# Side-chain replacements in a minibinder against shikimate kinase

The target was shikimate kinase from Actinomycetaceae.

Target sequence: MSSAITPQLVLVGTAGSGKTTIAREIAARCGLSLTEDIEILQSEYSRSLDELIADEDFPFDRALEEAGERLLNGMCDIAVLSPSQVRHQRIIDRLIALKEQGSAVVLLQLPIDQAARRVGLNAPRSVGLGAPRSLFAMMTRELDRTYLEFASFSCDTGLKTPSEVAENIIVACKMATV

Starting binder: MEEEEEEVDETIELLIKVLREEGDDEEAKLIEENKNDPEFRILVKRLMYALIFGVSYPVQIDFEELLDYAKKKRR

Every structure and outcome here reflects a prediction model's view of the interface, and none was measured in a lab.

## Candidate 1: M48I+F63A

The M48I+F63A mutant was predicted to bind far less avidly than the starting design, which remained the running best. Binder M48 in helix 3 had rested against target M139, and binder F63 in helix 4 against target G128, A131 and P132. The mutant could not be placed reliably. Lost hydrophobic packing was a plausible cause, but neither replacement could be blamed alone.

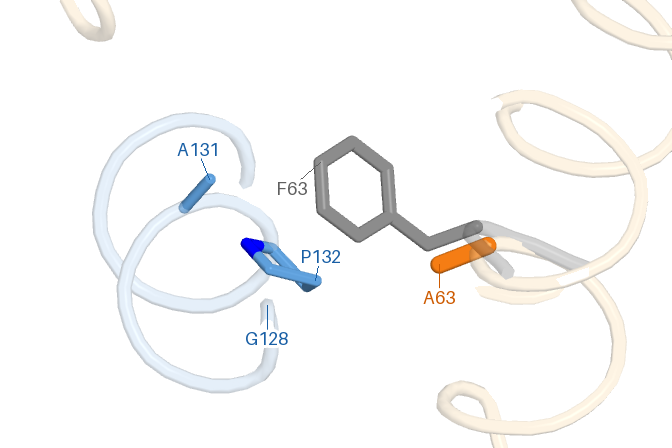
F63A overlaid on the earlier pose, with the old side chain gray, the new one orange, and target G128, A131 and P132 blue. Dashes in these pictures mark polar contacts in a single prediction; the text counts only contacts that most of the models share.

## Candidate 2: V59F

Taken on its own, V59F appeared binding-neutral in the model and was not kept. The valine in helix 4 had touched target L121. Phenylalanine also reached target V119, and binder Q60 met target R125, but the added contact brought no evident benefit.

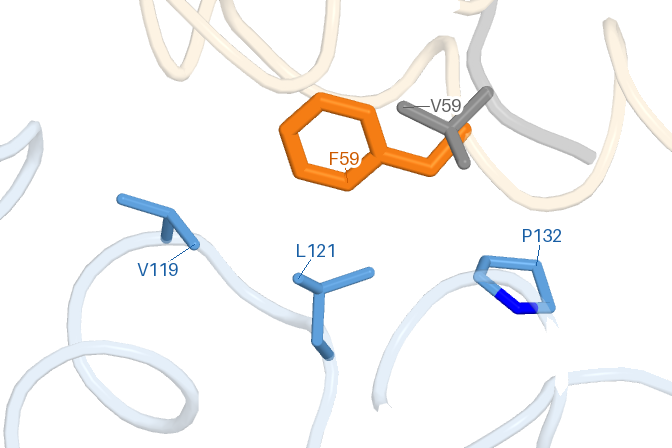
V59F with target V119, L121 and P132.

## Candidate 3: L47W

In the computational screen, L47W was predicted to weaken binding and was dropped. The leucine in helix 3 had only grazed target L135, and with tryptophan no dependable binding arrangement emerged. The large ring may have crowded the interface or the binder's own helices.

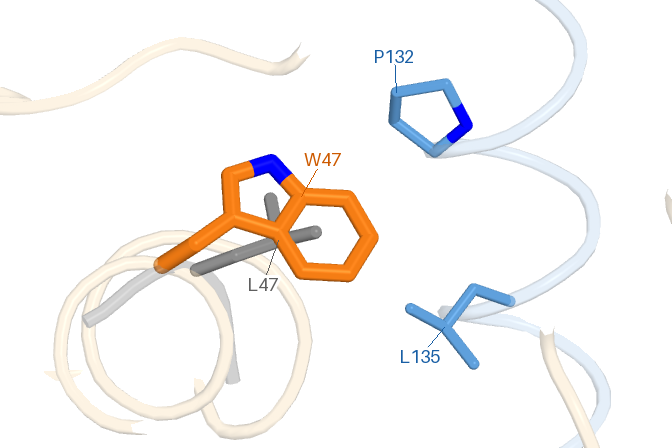
L47W overlaid on the earlier pose, with target P132 and L135.

## Candidate 4: E4M

The E4M mutant was expected to bind much as the running best did and was set aside. Methionine preserved this helix 1 position's contact with target D61 while removing a pairing of negative charges, which suggested that the repulsion had cost little.

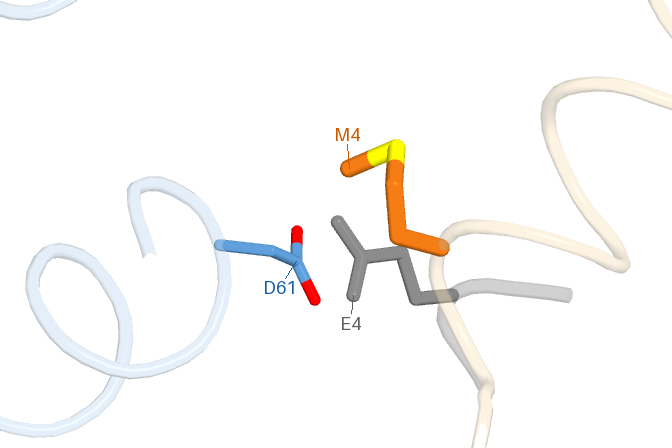
E4M beside target D61.

## Candidate 5: E10R

By itself, E10R appeared to favor binding in the model and became the running best. The glutamate in helix 1 had made no lasting contact, whereas arginine just reached target E142. Placing a positive charge instead of a negative one near that carboxylate probably helped.

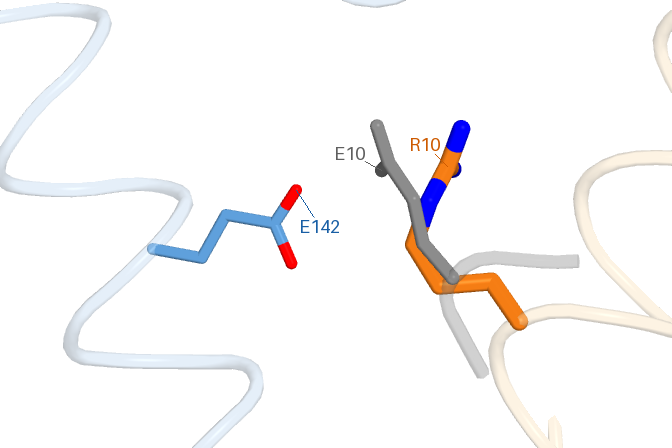
E10R with target E142.

## Candidate 6: N34T

N34T was predicted to leave binding about unchanged and was not retained. Neither side chain at this helix 2 position engaged the target consistently. Elsewhere, binder R46 met target A54 while binder E27 left target L129, with no apparent net effect.

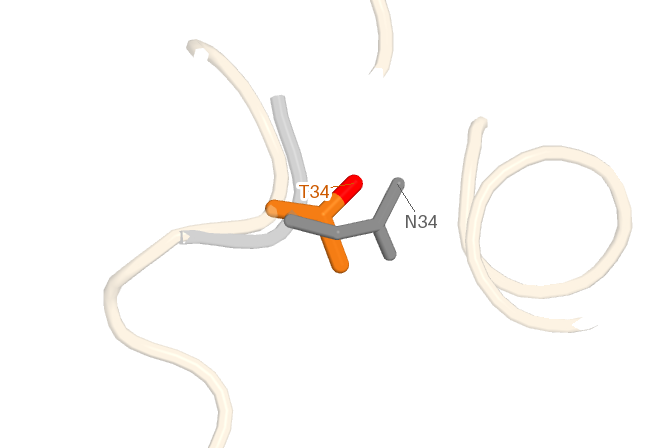
N34T, with no target residue near enough to draw.

## Candidate 7: K45E+M48V

The K45E+M48V mutant was predicted to bind far less avidly than the running best and was discarded. In helix 3, binder K45 had brushed target E56, and binder M48 had lightly touched target R87 and M139. The mutant's placement was uncertain. Glutamate may have been repelled by the acidic surface, and the short, branched valine may have fitted poorly, but their effects could not be separated.

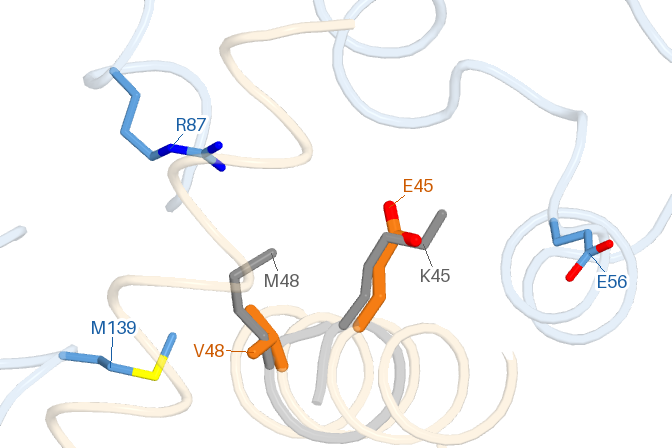
K45E+M48V with target E56, R87 and M139.

## Candidate 8: D24L

On its own, D24L appeared neutral for predicted binding and was left out. This binder loop position traded a salt bridge with target R125 for a glancing contact with target G128, suggesting that the bridge was dispensable.

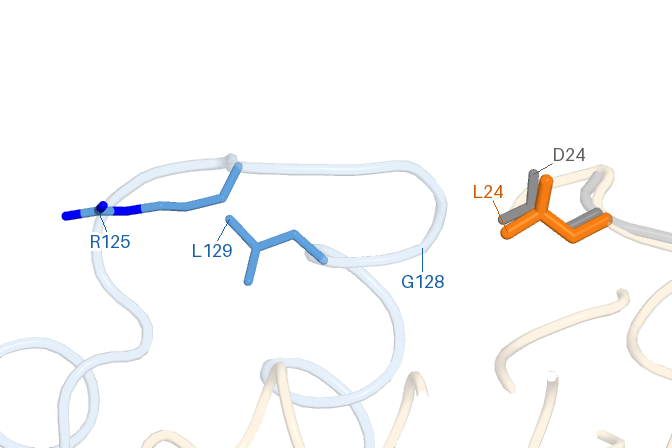
D24L with target R125, G128 and L129.

## Candidate 9: T11A

In the screen, T11A was predicted to strengthen binding, and it joined E10R in the running best. Alanine kept the threonine's contact with target L135. Further along helix 1, binder L14 gained target S134, and binder L15 gained target A131 and L135. Binder E3 moved away from the like-charged target D61 and E65, also losing its hydrogen bond to target H88. The small, helix-favoring alanine may have let the helix settle more snugly.

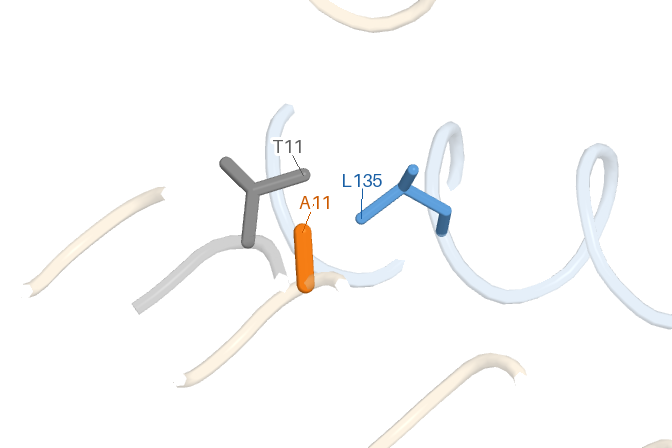
T11A beside target L135.

## Candidate 10: R46W

The R46W mutant was expected to bind far less avidly than the running best and was rejected. The arginine in helix 3 had lain against target I53 and A54, but the tryptophan variant gave no trustworthy complex. A rigid ring perhaps could not fit where a flexible chain had.

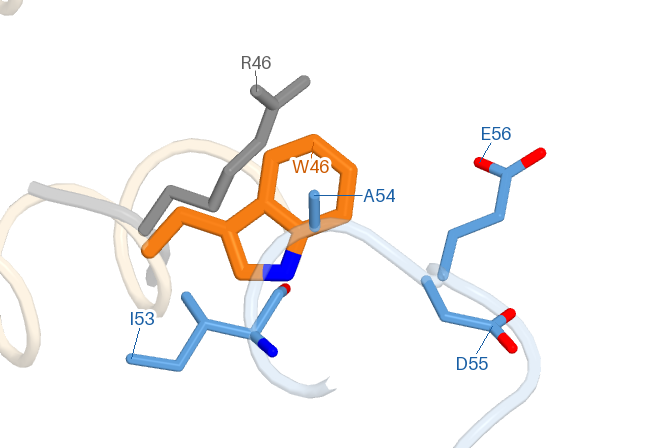
R46W with target I53, A54, D55 and E56.

## Candidate 11: E7F

Taken alone, E7F appeared to disfavor binding in the model and was dropped. Phenylalanine in helix 1 still touched target R87 but could not reproduce the glutamate's salt bridge, the likeliest cause. Binder A11 and L14 also lost their respective contacts with target L135 and S134.

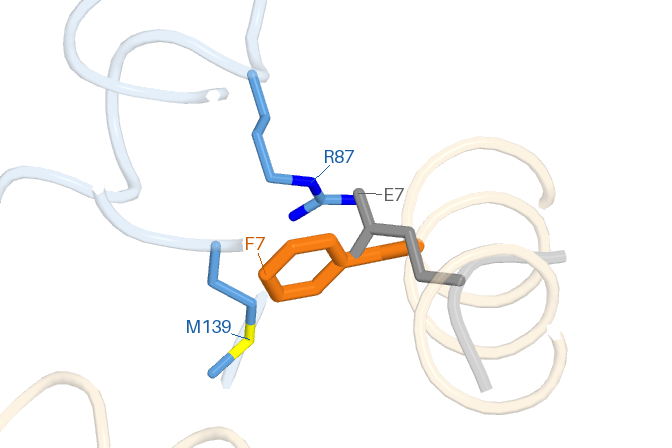
E7F with target R87 and M139.

## Candidate 12: E3K+Y49D

E3K+Y49D was predicted to strengthen binding, and both replacements entered the running best. Binder position 3, by then without a steady partner, now brushed target V86 and R87. In helix 3, aspartate kept the tyrosine's packing against target I53 and F60 and formed a salt bridge with target R87, although a hydrogen bond to target D61 gave way to a like-charge approach.

Binder K45 also bridged to target D61 while nearing target R87, and binder L51 gained target M139. A network of alternating charges may have outweighed the local repulsions, though this candidate isolated neither replacement.

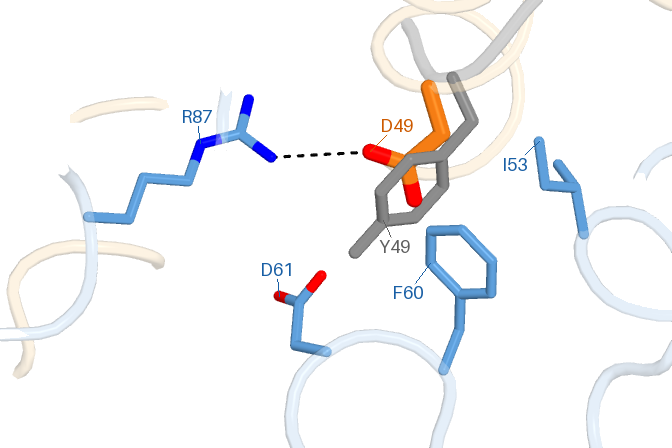
Y49D with target I53, F60, D61 and R87.

## Candidate 13: L14H

The L14H mutant was predicted to bind more avidly than the running best and took its place. Histidine in helix 1 retained the leucine's contacts with target S134, L135 and M138, and added hydrogen bonds to the serine's side chain and backbone. A ring able both to pack and to hydrogen-bond seemed suited to this partly polar patch.

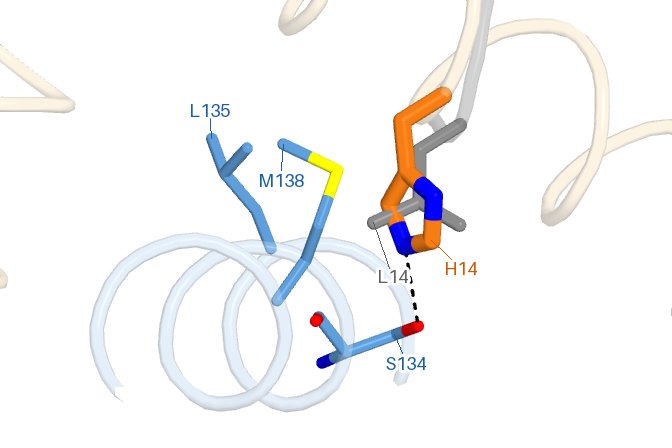
L14H with target S134, L135 and M138.

## Candidate 14: M48T

In isolation, M48T appeared to disfavor binding in the model, so methionine stayed. Threonine still touched target M139, but the backbone of binder S56 lost its hydrogen bond to target D50. Like the isoleucine and valine tried here in pairs, threonine is shorter and beta-branched, which suggested that methionine's reach and flexibility mattered.

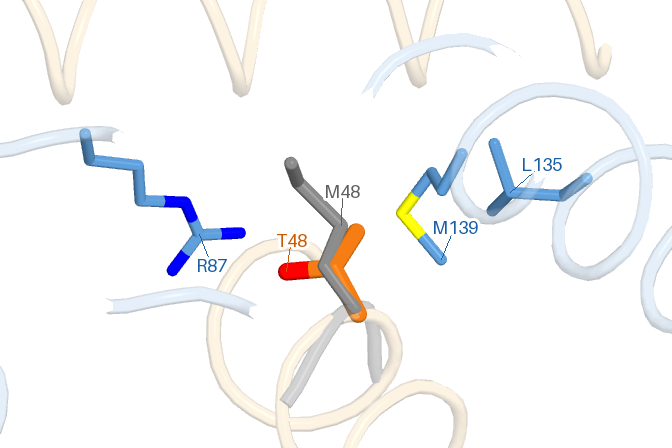
M48T with target R87, L135 and M139.

## Candidate 15: E4R

The screen predicted essentially unchanged binding for E4R, which was not adopted. Arginine turned the repulsion with target D61 into a salt bridge but lay near the positive target R87. Binder K45 lost its own bridge to target D61, so gains and losses may have cancelled.

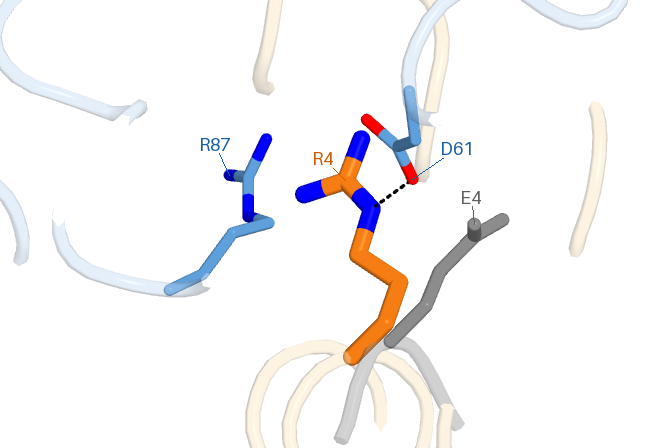
E4R with target D61 and R87.

## Candidate 16: L15Q

The L15Q mutant was expected to bind far less avidly than the running best and was discarded. Glutamine in helix 1 contacted target A131 and L135, as leucine had, but binder A11 lost target L135 and the backbone bond from binder S56 to target D50 disappeared. Burying a polar amide against nonpolar residues was probably costly.

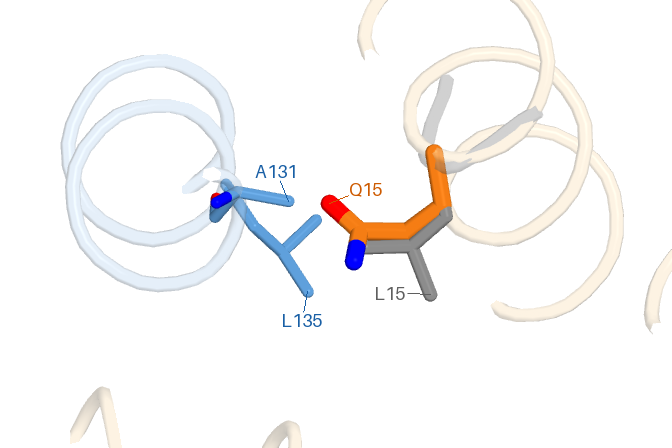
L15Q with target A131 and L135.

## Candidate 17: D49T

Taken on its own, D49T appeared to weaken predicted binding, and aspartate was retained. Threonine kept the contacts with target I53 and F60 but lost the salt bridge to target R87, and binder K45 no longer bridged to target D61. A new bridge from binder R46 to target E56 apparently did not compensate, supporting a role for the negative charge at binder position 49.

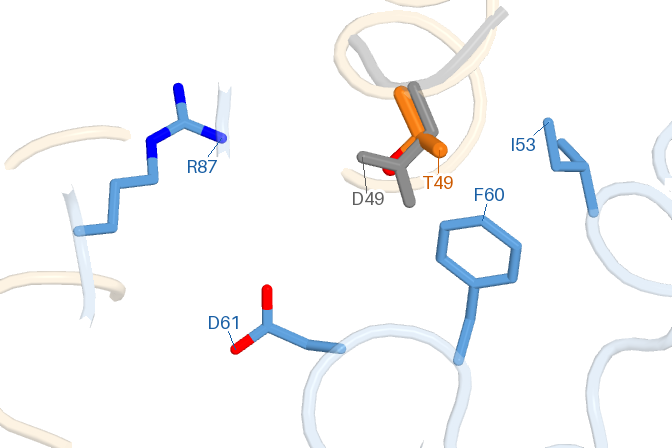
D49T with target I53, F60, D61 and R87.

## The resulting design

The overall best carried E3K+E10R+T11A+L14H+Y49D. It had a confidently modelled interface and was predicted to bind far better than the starting design.

Final sequence: MEKEEEEVDRAIEHLIKVLREEGDDEEAKLIEENKNDPEFRILVKRLMDALIFGVSYPVQIDFEELLDYAKKKRR

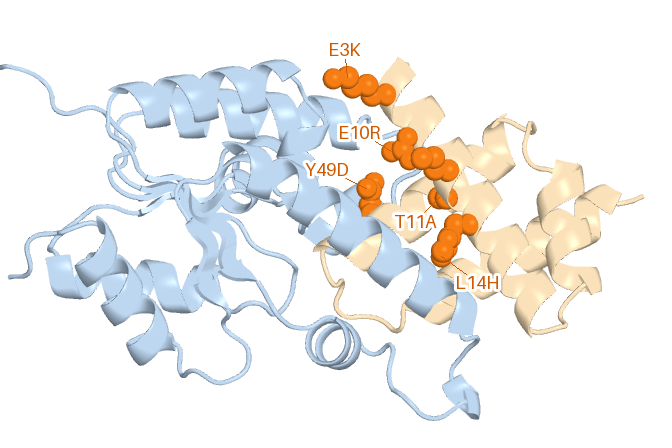
The whole final complex, with the target pale blue, the binder pale orange, and side chains differing from the start as orange spheres.

## What this target wants from a binder

In helix 1, the predictions favored a small A11 and a hydrophobic L15 against target L135, with a hydrogen-bonding H14 beside target S134. In helix 3, they favored long, flexible side chains: M48 against target M139, and R46 against target I53 and A54. Binder L51, I52 and F53 supplied broad nonpolar contact, although they were never varied.

The predictions also favored complementary charges, with acidic binder E7 and D49 facing target R87, and basic binder R10 and K45 facing target E142 and D61, respectively. They disfavored tryptophan at binder position 46 or 47, a polar amide at 15, a short branched residue at 48, and loss of either salt bridge to target R87. The replacements tried at binder positions 4, 24, 34 and 59 offered no predicted gain.